# Editing a minibinder against a nitroreductase domain

The target is a nitroreductase domain-containing protein from Pseudomonadota.

Target sequence: MVDVTDAVLSRRSIRSFLNKPVESSLIKELLEKSSYAPSGGNLQPWKIFVINNNTMEEFLEFQKNWSEGDIPEYPIYPEKLKEPYRTSRFEVGEQIYAAIEISREDKNARLNQMLKNFEFFGAPCGLFCFVDRQMNLPQWSDLGMFLQTFMLLAQESNLDTCGQESWALKQNMISKFFEVDTDLMLFCGIAIGYKDPDDPINNFKRTRRPIDEWAYFKEKK

Starting binder sequence: MTKEEIRKALLKGFNAHLSFLFDALGEDEVDEIIDQVVDDVAEYLEDNDEFDDLDDEELLKKIAENDPDVADFILESIANRVEELREEQ

This is the structural model for those sequences.
């Protein structure tokens, strides 16, 4: 039995996957359990669309043939990212490229790696999380709690994941593929599969800021 | 309308696309792509009679809000400049 601490500490964003198929019944089970994530007013604002196995090939071909413009409905990052967030974002990018030995000067290799986002990093399964456009910031936070609950439950089942905000750049294509209700907005995607344990992109050091940079205790004497 | 005004509107309306490129290419390369796209947009707005009835504030707003009237051109311009960079290898 994997306890919560083990799942939290072992879960990481996996960017290289084995060809091993994922059972759709497992995904359904994990999603059902994830619905116990908390939400304000029990609104349960998440709408989930899943691609698995042979449907993945159909999806990737649909994307390849998509020729219309695609416009995200929300900014993924602020116009100018302040410190310490700018440095953190830069450092994680360099850690990834260092792990797979791609120099800063090899622009084609870096772009090719970035574009793997749009192939779910080779994962056989993926999901997209949509939310009704009526919802606001608290409901968006509820989506995060649901998706993290899913990723922790996946970890417990030895299934690996990568959350992907980059899919926001493809919202119109994805909405068309699934014939999604126009009331719904794409929030993000998750790549799902079994990690390639030998790919160094999955094994670089992860860092976190010290607790006193973000948690402040107000205490009486 | 100045190129600096167009640049600011692009950074607002297409932040997600440009920021994604920053992760792969780095600041200097993305700045060059942005400068090239600014030039492309300026030419597009001058050459297209559809925009003759709009003032600068309206045009900058369309860019900053990624209005469909301009978004397809801008996305294509970004894609073309990225492809040119890849071909320079």
């Amino acid at each position: 039995m994997v306890d919560v601490t083990d799942a939290v500490l072992s879960r990481r964003s996996i960017r290289s996957f084995l060809n091993k198929p994922v059972e759709s019944s497992l995904i359904k089970e994990l999603l059902e359990k994830s619905s116990y994530a908390p939400s304000g007013g029990n609104l349960q604002p998440w709408k989930i669309f899943v691609i698995n196995n042979n449907t993945m090939e159909e999806f990737l071909e649909f994307q390849k043939n998509w020729s219309e413009g695609d416009i995200p409905e929300y900014p993924i990052y602020p116009e100018k990212l302040k410190e310490p967030y700018r440095t953190s974002r830069f450092e994680v990018g360099e850690q990834i490229y260092a792990a797979i030995e791609i120099s800063r000067e090899d622009k084609n290799a870096r772009l090719n790696q970035m574009l793997k986002n749009f192939e779910f990093f080779g994962a056989p399964c993926g999901l997209f999380c949509f939310v009704d456009r009526q919802m606001n910031l608290p409901q968006w936070s509820d989506l995060g709690m649901f998706l993290q609950t899913f990723m922790l439950l996946a970890q417990e089942s030895n299934l690996d994941t990568c959350g992907q905000e980059s899919w926001a750049l493809k919202q119109n294509m994805i909405s068309k593929f699934f014939e999604v209700d126009t009331d719904l907005m794409l929030f993000c995607g998750i790549a799902i599969g079994y990690k390639d344990p030998d790919d160094p992109i999955n094994n670089f050091k992860r860092t976190r800021r010290p607790i006193d940079e973000w948690a402040y205790f107000k205490e009486k004497k | 309308m100045t190129k600096e005004e167009i640049r600011k509107a692009l950074l607002k309306g297409f932040n997600a696309h440009l920021s994604f490129l920053f992760d792969a290419l780095g600041e200097d390369e993305v700045d060059e792509i942005i400068d090239q796209v600014v030039d492309d947009v300026a030419e597009y707005l001058e050459d297209n009679d559809e925009f003759d009835d709009l003032d600068d504030e309206e045009l900058l707003k369309k860019i900053a809000e990624n209005d469909p009237d301009v978004a397809d051109f801008i996305l294509e311009s970004i894609a073309n400049r990225v492809e040119e960079l890849r071909e320079e290898q």

All structures and binding effects here are computed predictions rather than laboratory measurements.

1. True or false: isoleucine in place of Ala16 and methionine in place of Ala24 would cost the binder predicted binding? Prediction: true, and heavily. In the starting design, both alanines lie in the first helix, Ala16 against target Pro72, Ile76 and Leu169, and Ala24 against target Arg110, Leu111 and Met114. The mutant cannot be placed reliably, perhaps because these sites leave little room for larger side chains.

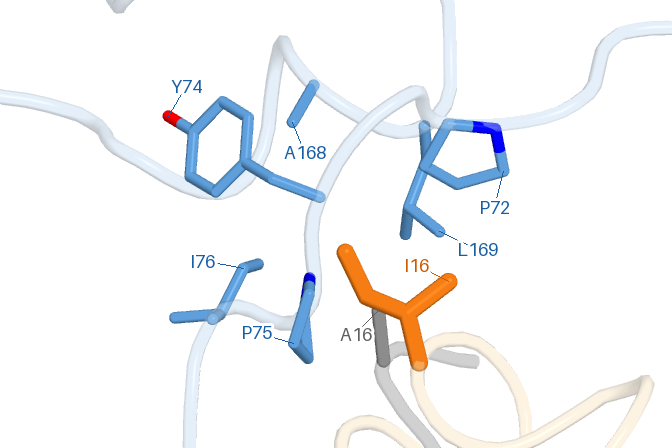
Isoleucine in place of Ala16 near target Pro72, Ile76 and Leu169, with the old side chain gray, the new one orange and target residues blue. Each close-up shows one of several predicted models, with close polar atoms joined by dashes; the text counts only contacts that most of the models share.

2. How does a mutant with tyrosine in place of Asp72 and asparagine in place of Arg86 fare against the current lead, still the starting design? Prediction: worse. In the binder's fourth helix, Asp72 only grazes target Gly69, whereas Arg86 lies against target Leu111 and hydrogen-bonds to Asn108 and Asn112. No dependable complex emerges. Asparagine may be too short to replace arginine, though either edit could be responsible.

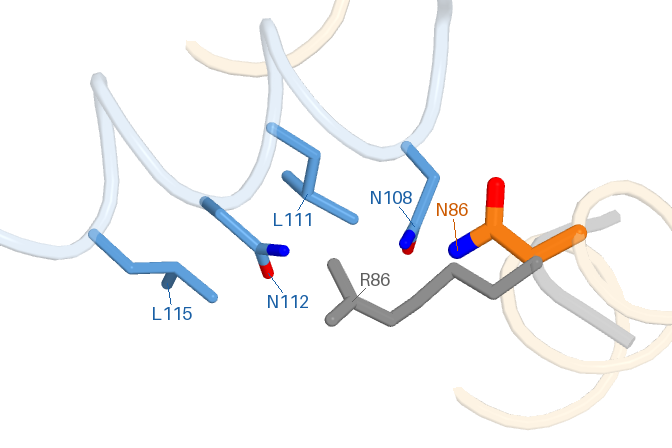
Asparagine in place of Arg86, near target Asn108, Leu111 and Asn112.

3. What do arginine in place of Phe20 and asparagine in place of Arg86 do to modelled affinity? Prediction: it falls sharply. Binder Phe20 rests among target Met114, Phe118, Ser166 and Leu169, a largely nonpolar patch that probably accommodates a charge poorly. The mutant's position is uncertain, and the edit at 86 may share the blame.

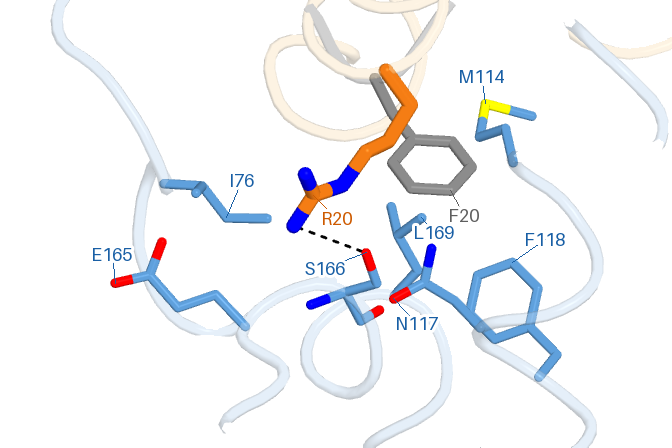
Arginine in place of Phe20, near target Met114, Phe118 and Leu169.

4. Would a mutant with lysine in place of Leu25 and proline in place of Leu75 be expected to bind better or worse? Prediction: far worse. Binder Leu25 touches target Lys107 and Leu111, while Leu75 skims target Gly69. The mutant has no trustworthy docking position. Lysine may be repelled by Lys107, and proline may disrupt the fourth helix.

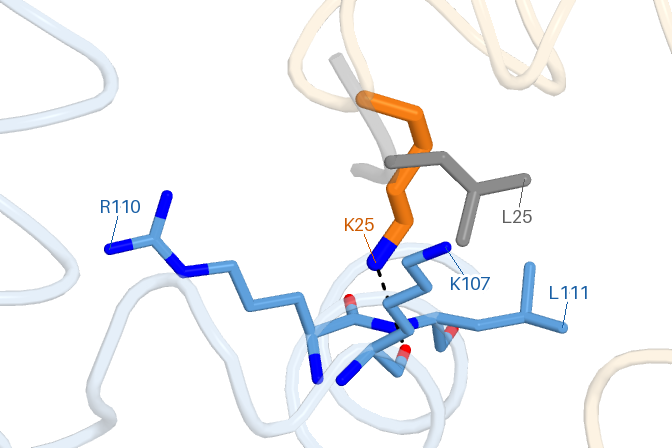
Lysine in place of Leu25, near target Lys107, Arg110 and Leu111.

5. Are glycine in place of Leu11 and phenylalanine in place of Leu18 a gain or a loss for predicted binding? Prediction: seemingly a gain. Binder position 11 only brushes target Glu79 before and after, and position 18 makes no lasting contact either way. Binder Leu75 now meets target Ile71, but the edited residues' own contacts do not explain the result. Both edits enter the current lead.

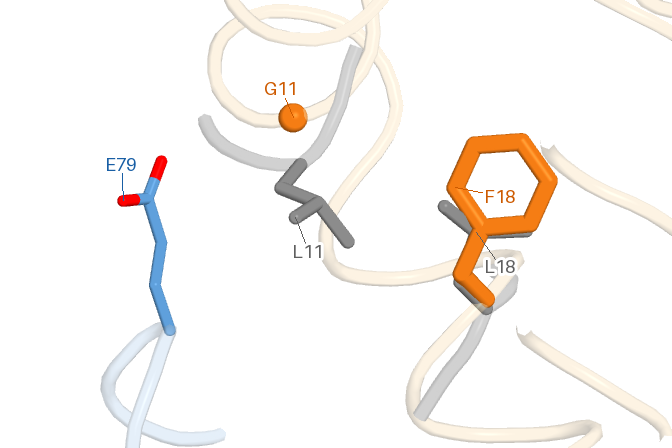
Glycine in place of Leu11 and phenylalanine in place of Leu18, with target Glu79.

6. What happens with leucine in place of Asn15 and glutamine in place of Leu75? Prediction: binding decreases. Binder Leu15 sits more firmly against target Pro75, Tyr77, Pro78 and Glu79, while Gln75 trades contact with target Gly69 and Ile71 for a hydrogen bond to the Asp70 backbone. Elsewhere, binder Ser19 loses its backbone hydrogen bond to target Arg89 and Asp23 loses its salt bridge there, possibly outweighing the new contacts.

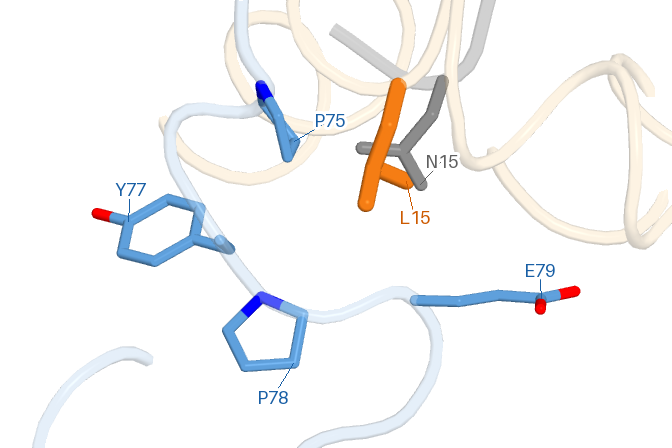
Leucine in place of Asn15, near target Pro75, Tyr77, Pro78 and Glu79.

7. True or false: methionine in place of Ala24 and arginine in place of Leu75 would weaken modelled binding? Prediction: true, by a wide margin. Binder Ala24 sits near target Leu111 and Met114, and Leu75 against target Gly69 and Ile71. The mutant yields no credible complex. Met24 again accompanies a large loss, suggesting crowding, although a charge at 75 may also hurt.

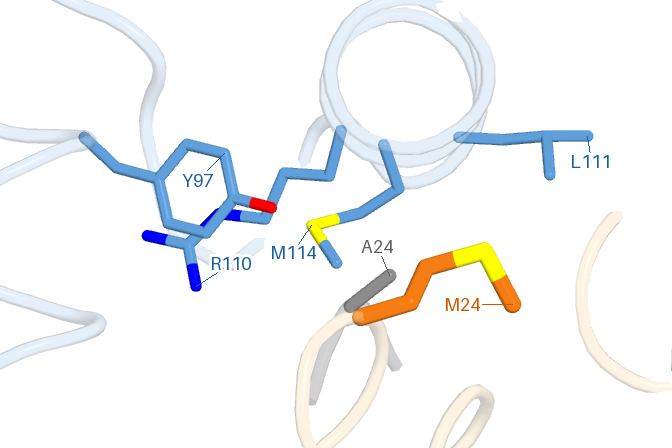
Methionine in place of Ala24, near target Tyr97, Arg110, Leu111 and Met114.

8. How does a mutant with valine in place of Phe20 and lysine in place of Leu25 compare with the current lead? Prediction: it fares much worse. Its placement is unreliable. Valine is nonpolar but probably too small to cover the target's Met114 and Phe118 patch, while lysine again brings positive charge toward target Lys107. Their effects cannot be separated.

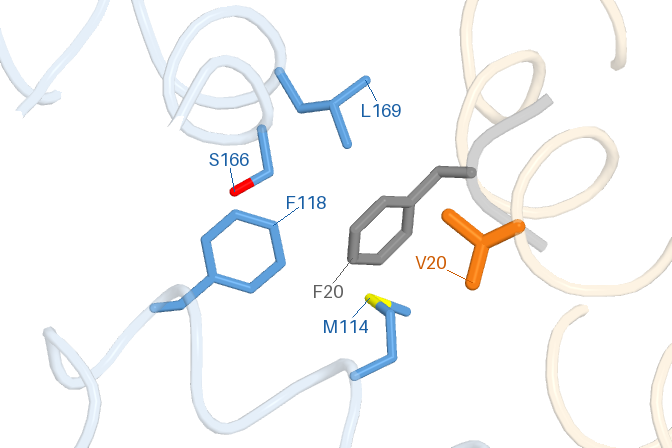
Valine in place of Phe20, near target Met114, Phe118, Ser166 and Leu169.

9. How do threonine in place of Glu27 and isoleucine in place of Glu29 affect computed affinity? Prediction: it decreases. In the binder's second helix, Glu27 forms a salt bridge with target Arg86, which threonine hardly reaches. Ile29 keeps contact with target Lys107 but offers no opposite charge. Lost charge pairing plausibly outweighs new hydrogen bonds from binder Gln89 to target Lys107 and Asn108.

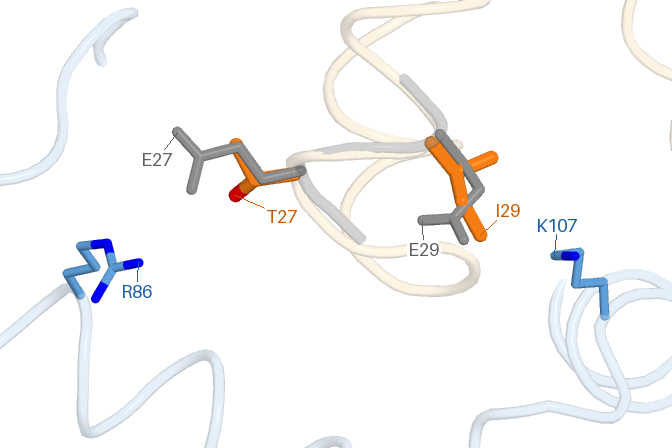
Threonine in place of Glu27 and isoleucine in place of Glu29, with target Arg86 and Lys107.

10. Should a mutant with glutamine in place of Phe22 and valine in place of Leu85 bind better or worse in the model? Prediction: better. Binder Gln22 has less contact with target Arg89 than phenylalanine does, while Val85 settles against target Lys107, which leucine only grazes. That closer fit may help, as might a polar residue beside arginine. Both edits join the current lead.

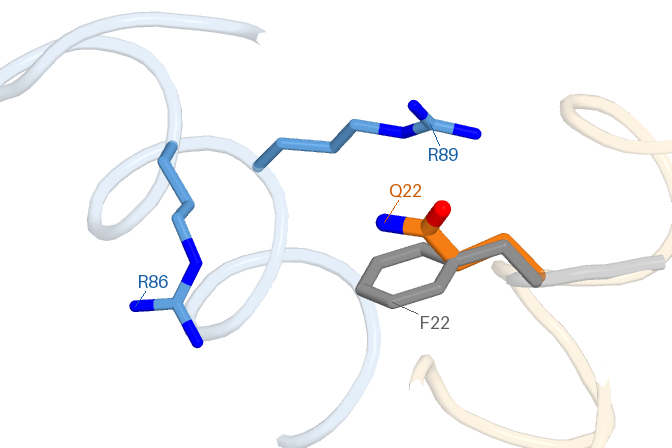
Glutamine in place of Phe22, near target Arg86 and Arg89.

11. Do isoleucine in place of Ala16 and arginine in place of Gln89 add to predicted binding or subtract from it? Prediction: they seemingly subtract. Binder Ile16 keeps target Pro72 and Ile76 and adds Leu169, but nearby His17 and Ser19 lose hydrogen bonds to the target's Asp70 backbone and Arg89, respectively. Extra bulk may shift the helix. At the binder's tail, arginine gives up glutamine's contacts with target Lys107 and Asn108, perhaps through charge repulsion.

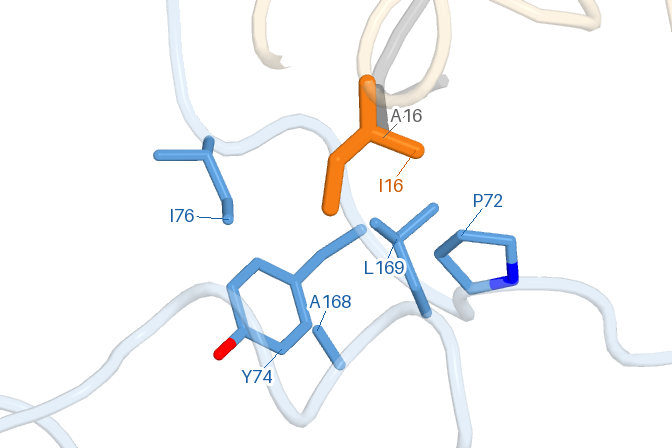
Isoleucine in place of Ala16, near target Pro72, Ile76 and Leu169.

12. What follows from asparagine in place of Lys12 and glutamine in place of Glu29? Prediction: binding stays about level. Binder position 12 loses a backbone hydrogen bond to target Glu79, and position 29 exchanges its salt bridge with target Lys107 for a hydrogen bond. A neutral polar partner apparently suffices for that lysine. The current lead stays.

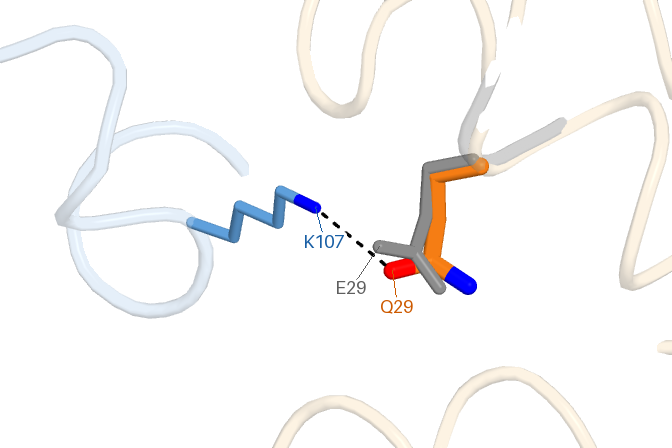
Glutamine in place of Glu29, beside target Lys107.

13. True or false: tyrosine in place of Ala16 and proline in place of Asp23 would reduce expected binding? Prediction: true. Binder Tyr16 reaches further, to target Tyr77, Ser166 and Leu169, but His17 and Ser19 lose the same hydrogen bonds as with Ile16. Proline forfeits Asp23's salt bridge to target Arg89 and backbone hydrogen bond to target Tyr97. It may also distort the helix.

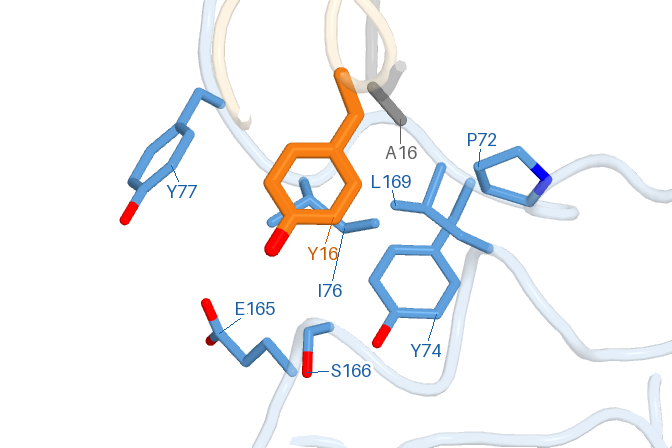
Tyrosine in place of Ala16, near target Pro72, Ile76, Tyr77 and Leu169.

14. How does a mutant with tyrosine in place of Gly11 and tyrosine in place of Gln89 fare? Prediction: about as well as the current lead. Binder Tyr11 rests against target Glu79, and Tyr89 keeps target Lys107 while exchanging Asn108 for Glu105. Binder Asn15 gains a hydrogen bond to the target's Ile76 backbone, but His17 and Ser19 lose theirs to Asp70 and Arg89. The changes seem to cancel, and neither edit is kept.

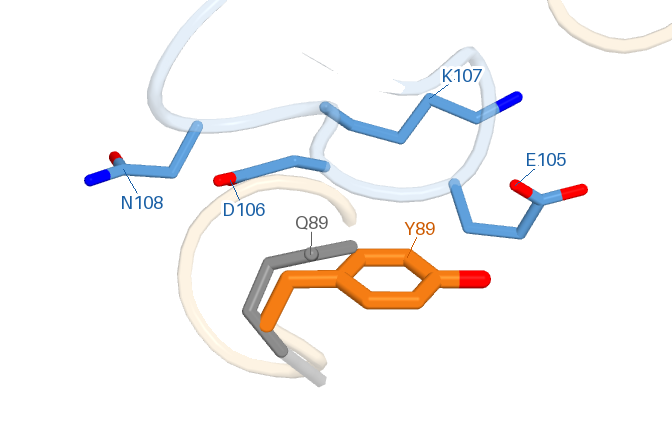
Tyrosine in place of Gln89, near target Glu105, Lys107 and Asn108.

15. What effect do tyrosine in place of His17 and glycine in place of Val30 have on modelled affinity? Prediction: it increases. Binder Tyr17 preserves histidine's hydrogen bond to the target's Asp70 backbone and its contacts with Pro72 and Leu169. Position 30 stays clear of the target. Binder Asn15 and Ser19 gain contacts along target Pro75 to Tyr77, though some others disappear. A better seating against this loop may explain the gain, and both edits are kept.

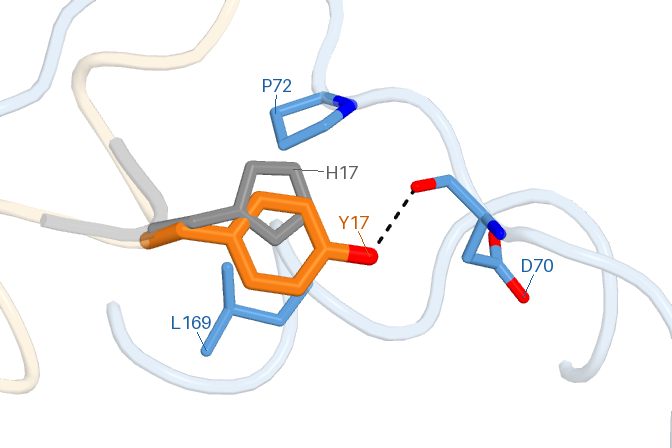
Tyrosine in place of His17, near target Asp70, Pro72 and Leu169.

This mutant is the best overall, with a confidently modelled interface and far better predicted binding than the start. It carries Gly11, Tyr17, Phe18, Gln22, Gly30 and Val85.

Final binder sequence: MTKEEIRKALGKGFNAYFSFLQDALGEDEGDEIIDQVVDDVAEYLEDNDEFDDLDDEELLKKIAENDPDVADFILESIANRVEEVREEQ

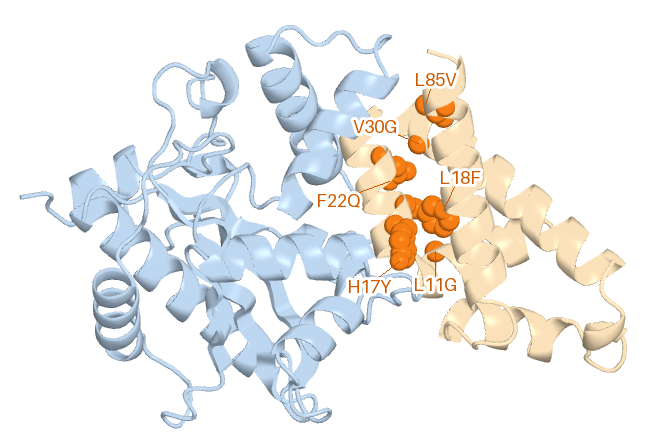
The final complex, with the target pale blue, the binder pale orange and side chains that differ from the start as orange spheres.

Because edits come in pairs, advice on single positions is inference. The predictions favor a first helix with a large aromatic at binder position 20 for the target's Met114, Phe118 and Leu169 patch, small alanines at 16 and 24, and leucine at 25 against target Lys107 and Leu111. Binder Asn15 and Tyr17 supply hydrogen bonds to the backbone of the target's loop.

Around that core, the predictions favor acidic binder residues at 23 and 27 for target Arg89 and Arg86, and an acidic or neutral polar one at 29 for target Lys107. The binder's fourth helix contributes Leu75 near target Gly69, Val85 against target Lys107, and the long Arg86 reaching target Asn108 and Asn112. The predictions disfavor bulk at binder positions 16 and 24, a small or charged residue at 20, positive charge near target Lys107, and proline in the contacting helices.